# A nanobody against a Catenulispora ABM domain-containing protein

The target was an ABM domain-containing protein from Catenulispora.

Target sequence: MSILSHARFTASEGQTESFERIIAELAARAIAEPGTLMYRFFRGTPGTYAVIEQYADAEAAQAHQAANADLLAQIDGCTKEVSITLHGPVGPEIREWAQQAPNVTLFEEPI

Starting nanobody, numbered sequentially along the chain: EVQLVESGGGLVQAGGSLRLSCVASGINISGLFMAWYRQPPGNERDWVATIDGDTLSYADSVKGRFTVSRDNAKNTLYLQMNSLEPEDTATYYCWDHPRRIWGQGTLVTVSS

Predicted structure:
């Protein structure tokens, strides 16, 4: 069963150009990842963004993070706020991460 | 309360070495996505290095000179800085990605 993620970002003041440059590179890498089924960014009100992500399974989601740790850290450096909602059977490693992350909400059980 | 405390900064001559420490309390850092950033005087905070589990990444400007590592027993993140250049002068910050918190910073000054 696939993993679905929705993240919402507010870029740091004066850093929207940098933020958009980094997410463009991230999206380009994500398209090439075998287990990444969808990875699309959207612009909201000025300085705000959302990404919709779909992974084949928990292993694919972990592989995405490992492959892109450099770009994810760079995004952190230009992000004032982020919130993340995760859906699906994420497994123990992602669950443990989500439990330590106050900005992450987890919904594992499908209806 | 979760805290990150950086130390090990100081004045060093160009070509020298320093090791920075980031001691965490209130959170177990084993396996966590953590990073080092630096803020040069009068400039924005720049990414330096990342550790996520066993995966290490470095900014191009520090590759080959800096090494990030973690000691789980001491709950401490390290940044080994070799072949320091005046352009490395900055306040260095530890970052905890899961909780999105910064340390207070430690100043590194590299003299020519």
């Amino acid at each position: 069963m696939s993993i679905l993620s929705h993240a919402r970002f507010t870029a740091s003041e004066g850093q929207t150009e940098s933020f958009e440059r980094i997410i463009a590179e991230l999206a380009a890498r994500a398209i090439a990842e075998p287990g990444t089924l969808m990875y699309r960014f959207f612009r909201g009100t000025p300085g705000t963004y959302a990404v919709i992500e779909q992974y084949a399974d928990a292993e694919a989601a972990q592989a995405h993070q490992a492959a892109n740790a450099d770009l994810l850290a760079q995004i952190d450096g230009c992000t004032k706020e982020v919130s993340i909602t995760l859906h699906g059977p994420v497994g123990p490693e992602i669950r443990e991460w989500a439990q330590q992350a106050p900005n992450v909400t987890l919904f594992e059980e499908p209806i | 309360e979760v805290q990150l405390v950086e130390s090990g900064g100081g004045l060093v001559q160009a070509g020298g070495s320093l090791r920075l420490s980031c001691v965490a309390s209130g959170i177990n850092i084993s396996g966590l996505f953590m990073a080092w950033y630096r803020q040069p005087p009068g400039n924005e905070r720049d990414w330096v290095a990342t550790i996520d589990g066993d995966t290490l990444s470095y900014a191009d400007s520090v590759k080959g000179r800096f090494t990030v590592s973690r000691d789980n027993a001491k709950n401490t993140l390290y940044l080994q800085m070799n072949s320091l250049e005046p352009e490395d002068t900055a306040t260095y910050y530890c970052w905890d990605h899961p909780r999105r918190i910064w340390g207070q910073g430690t100043l590194v000054t590299v003299s020519s």

All structures and effects on binding were computed, and none was measured.

## CDR1 and CDR2 at the target's helical face

We began with the edit F33V in the binder's CDR1, where phenylalanine lay against target A69, L72 and A73. For the binder in complex with the target, this was predicted to be a strongly affinity-reducing change. No reliable pose emerged, probably because valine was too short to cover that nonpolar patch.

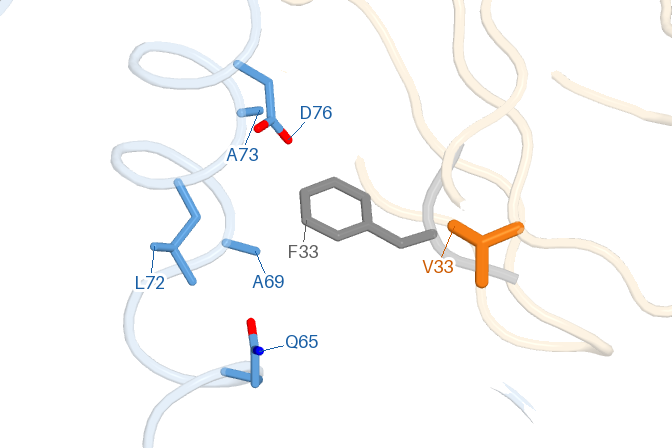
F33V near target A69, L72 and A73, with the old side chain in gray, the new one in orange and target residues in blue. Only one of the repeated predictions is pictured each time, with dashes for its possible hydrogen bonds; the text goes by what most predictions agree on, which may be fewer bonds.

The next candidate was D52W in CDR2, replacing an aspartate that hydrogen-bonded to target Q65. When we put it into the binder, predicted affinity fell. The complex could not be modelled with confidence, and the large indole may have lacked room beside the helix.

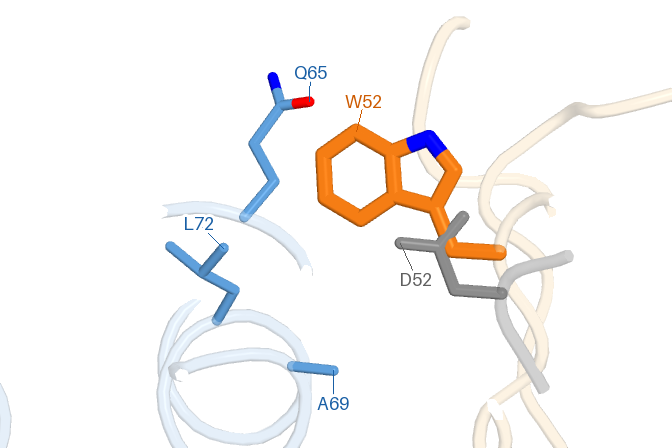
D52W with target Q65, A69 and L72.

F33H offered a different ring in place of the phenyl on target A69, L72 and A73. Carrying it, the binder formed a modelled interaction much weaker than that of the parent sequence, the best design so far. Its placement was uncertain. A smaller, polar ring presumably made a poor partner for alanine and leucine.

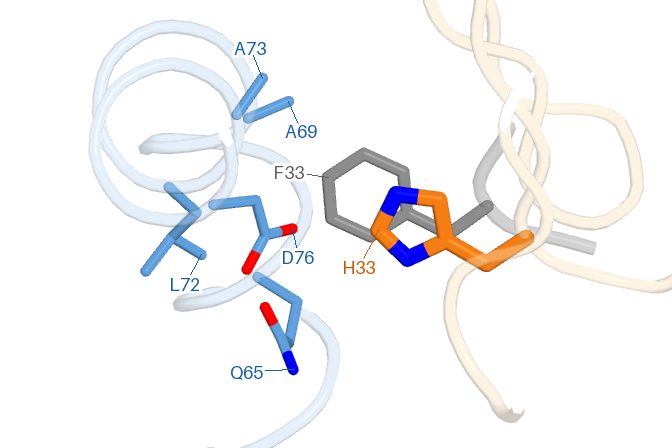
F33H facing target A69, L72 and A73.

F33L presented an aliphatic side chain to those same three target residues. This was computed to be a sharply affinity-reducing change, again without a dependable pose. Hydrophobicity alone seemed insufficient, and the three substitutions together suggested a need for a broad, flat, nonpolar surface.

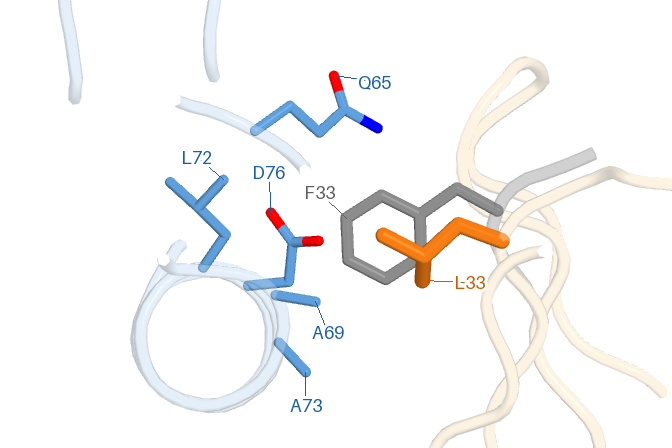
F33L beside target A69, L72 and A73.

In CDR2, S57D replaced a serine that rested against target D70. With this edit in the binder, expected affinity dropped. No trustworthy structure showed why, but two neighboring carboxylates would likely repel each other.

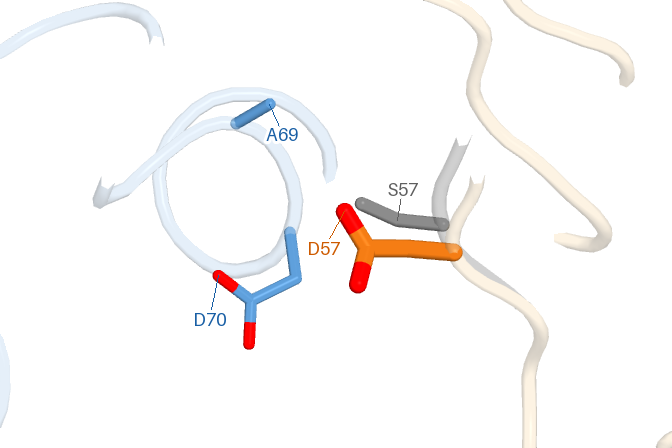
S57D near target A69 and D70.

## Around target D76, D70 and Q100

H97T, in CDR3, exchanged a histidine that hydrogen-bonded to target D76. The candidate's predicted interaction was far weaker than that of the parent sequence, and its pose was unresolved. Threonine can donate a hydrogen bond too, but it may have been too short to reach the carboxylate.

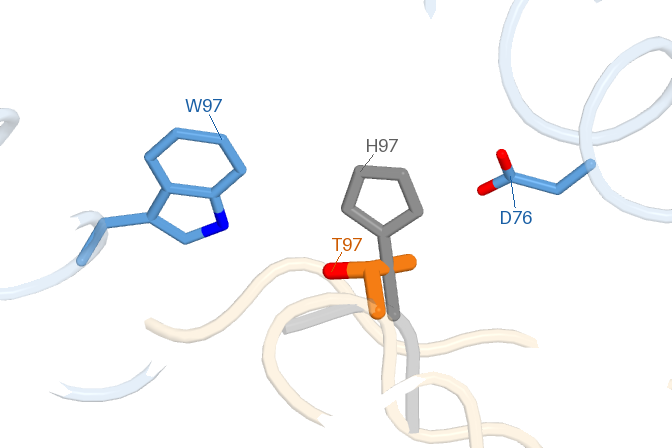
Binder edit H97T with target D76 and W97.

S57T added a methyl group to the serine touching target D70. In the modelled complex, this was an essentially affinity-neutral change. Threonine kept the contact, so the site appeared to tolerate another small, uncharged hydroxyl side chain. The parent sequence retained its serine.

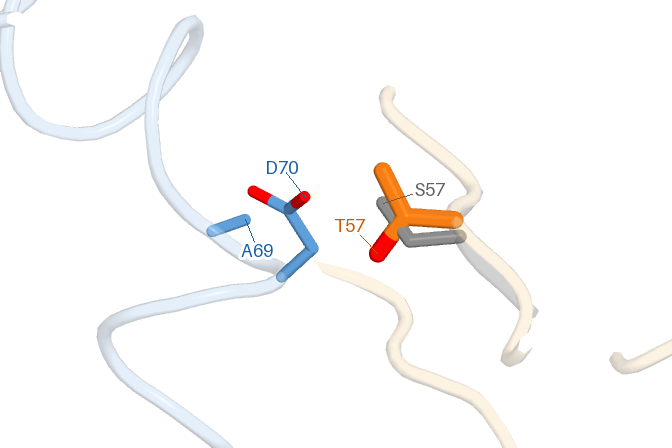
S57T next to target A69 and D70.

Back in CDR3, R99Q replaced an arginine that leaned on target Q100. When we made this edit, predicted affinity fell steeply, and no clear binding arrangement was found. Glutamine remained polar, so the arginine's reach or its charged tip may have been what mattered.

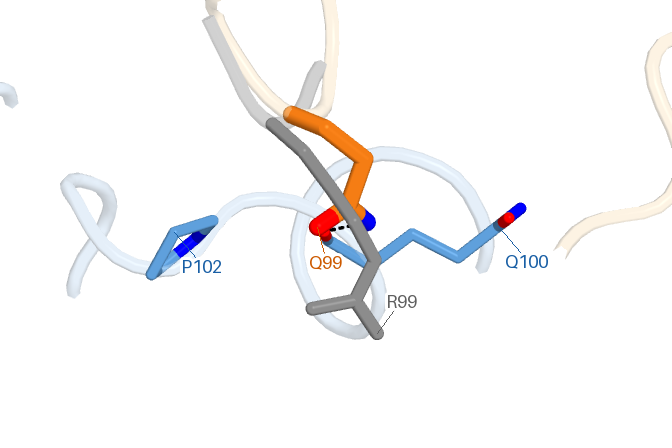
R99Q near target Q100 and P102.

D52N turned the CDR2 carboxylate bonded to target Q65 into an amide. Carrying it, the binder was expected to interact more weakly than the parent sequence did. With no reliable pose, contacts could not explain this. Similar size and the capacity to hydrogen-bond were apparently not enough.

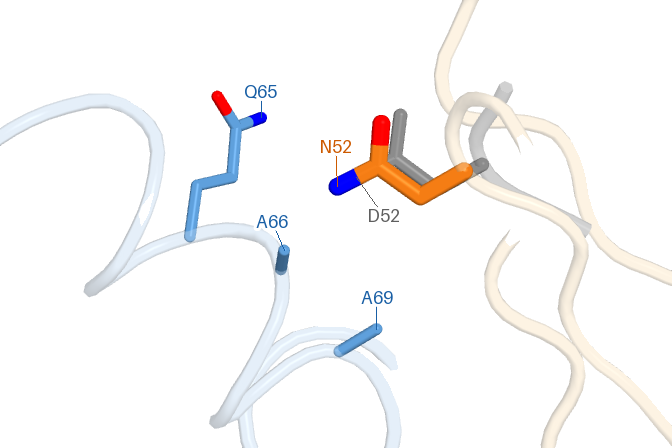
D52N with target Q65, A66 and A69.

Nearby, T50Y enlarged a threonine that only grazed target A69 and A73. This was predicted to be a heavily affinity-reducing change, and the binder could not be placed with confidence. Light contact need not mean spare room, and tyrosine may have crowded the helix.

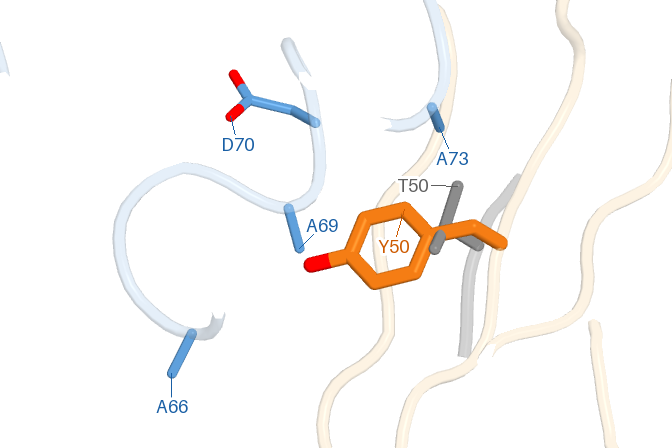
T50Y facing target A69, D70 and A73.

R99L tried a purely nonpolar side chain in place of the arginine against target Q100. With it, computed affinity dropped a long way, and no convincing pose formed. Like glutamine, leucine is shorter than arginine and uncharged, so these candidates could not separate length from charge.

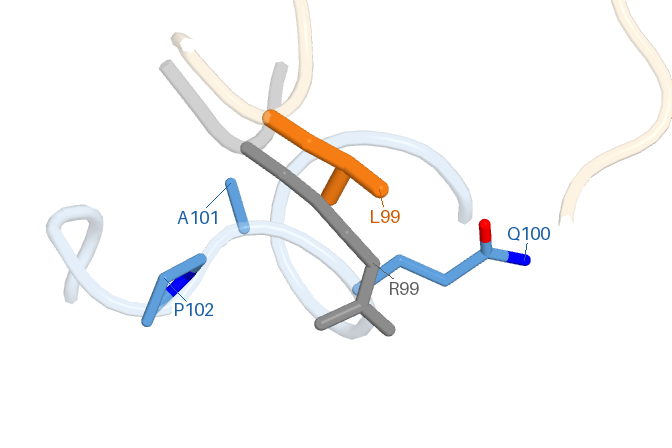
R99L near target Q100, A101 and P102.

## The periphery of CDR1 and the CDR2 contact

I27Y changed a CDR1 isoleucine that had no consistent contact with the target. Carrying it, the binder formed a predicted interaction stronger than that of the parent sequence. Tyrosine made no lasting contact either, so the interface did not explain the gain, although an effect on loop shape was possible. This candidate became the parent sequence.

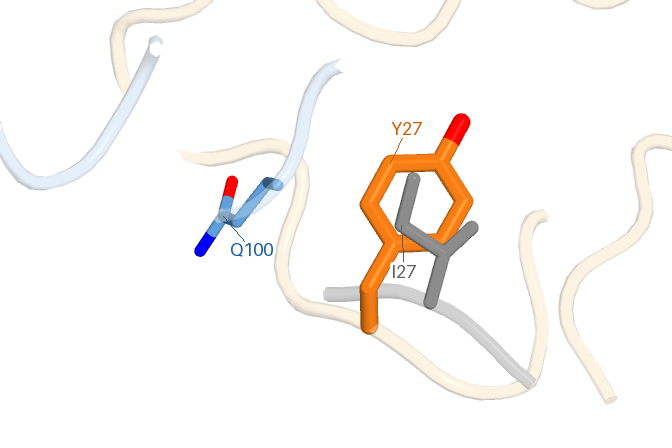
I27Y, shown with target Q100.

In that background, binder D52 lay against target A69, and D52G removed its side chain. The modelling made this a strongly affinity-reducing change, with no well-defined pose. Glycine left nothing to meet the helix and may also have loosened the loop.

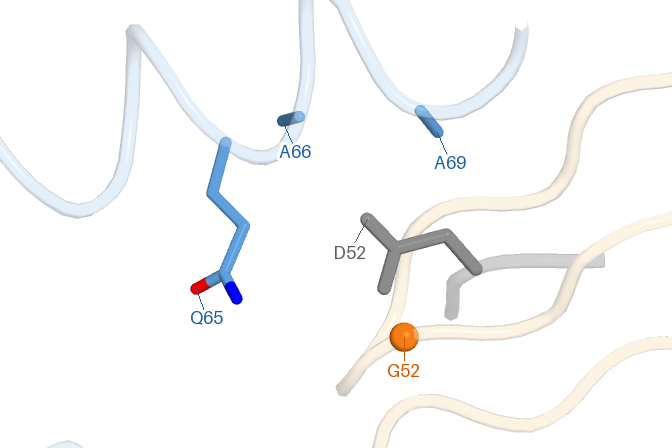
D52G with target Q65, A66 and A69.

D52L swapped the same aspartate on target A69 for a nonpolar residue of similar shape. When we put it into the binder, predicted affinity rose. Leucine touched target Q65, A66 and A69, and its methyl groups probably suited the two alanines. That fitted the other substitutions, since tryptophan was bulkier, asparagine polar and glycine without a side chain, though the first two were tried without I27Y. D52L joined the parent sequence.

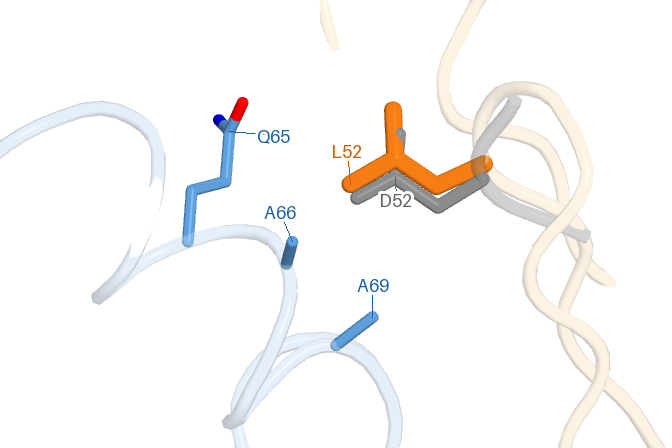
D52L beside target Q65, A66 and A69.

## The target W97 region and the D70 edge

P98V replaced a CDR3 proline that sat against target W97. Carrying it, the binder formed a modelled interaction much stronger than that of the parent sequence. Valine kept that contact and also reached target Q100 and A101, while binder R99 regained a contact with Q100 that had lapsed along the way. Removing proline's backbone constraint may have let the loop settle closer while preserving a nonpolar surface for the tryptophan. The edit was carried forward.

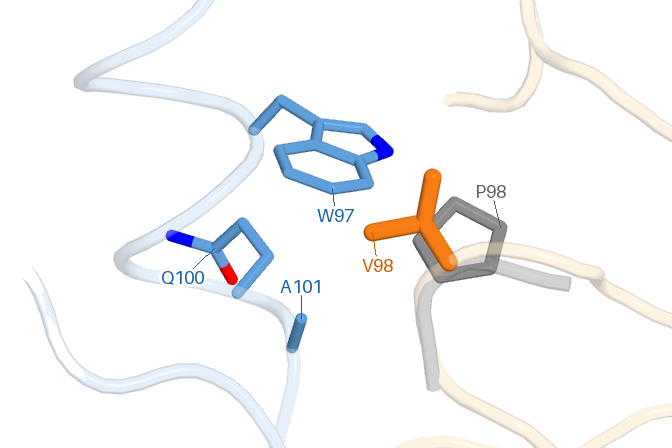
P98V with target W97, Q100 and A101.

S57G removed the side chain of the CDR2 serine, which by then only brushed target D70. This was predicted to be an affinity-reducing change, and the parent sequence stayed as it was. Glycine made no persistent contact with the target. Since threonine had been tolerated earlier, a small side chain may have helped through that light touch or by steadying the backbone.

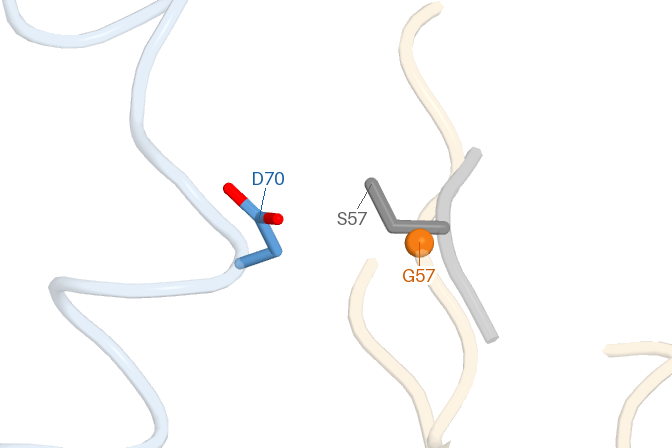
S57G near target D70.

## What the target wanted from a binder

The best design overall carried I27Y+D52L+P98V. It was predicted to bind much more strongly than the starting nanobody, and its interface was modelled with confidence.

Final sequence: EVQLVESGGGLVQAGGSLRLSCVASGYNISGLFMAWYRQPPGNERDWVATILGDTLSYADSVKGRFTVSRDNAKNTLYLQMNSLEPEDTATYYCWDHVRRIWGQGTLVTVSS

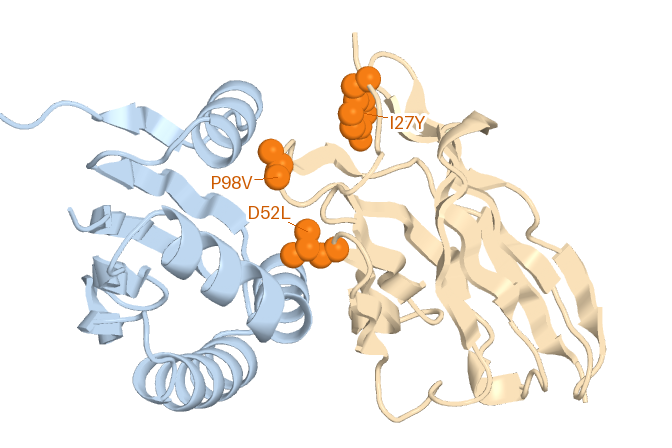
The whole final complex, with the target in pale blue, the binder in pale orange and side chains that differ from the start as orange spheres.

Along the target's helical stretch from Q65 to A73, the predictions favored closely fitted nonpolar side chains: phenylalanine at binder position 33 and leucine at 52. They preferred the compact threonine at 50, and serine or threonine at 57, opposite target D70. The binder's framework contributed as well, although it was never edited. W47 lay on target D70, A73 and Q74, Y37 hydrogen-bonded to the backbone of target A73, and E44 touched target Q15.

Target D76 was the polar anchor in the models, accepting hydrogen bonds from binder W95 and H97 and forming a salt bridge with binder R100. Of these, only H97 was tested, and histidine was strongly preferred to threonine. Around target W97, Q100 and A101, the predictions favored valine at binder position 98 and arginine at 99, which hydrogen-bonded to target Q100 in the final complex. They also favored tyrosine at binder position 27, for reasons the contacts did not reveal.

The predictions argued against smaller or polar replacements for binder F33, large aromatics at 50 or 52, asparagine at 52, a negative charge at 57, glycine at 52 or 57, and shorter side chains at 97 or 99.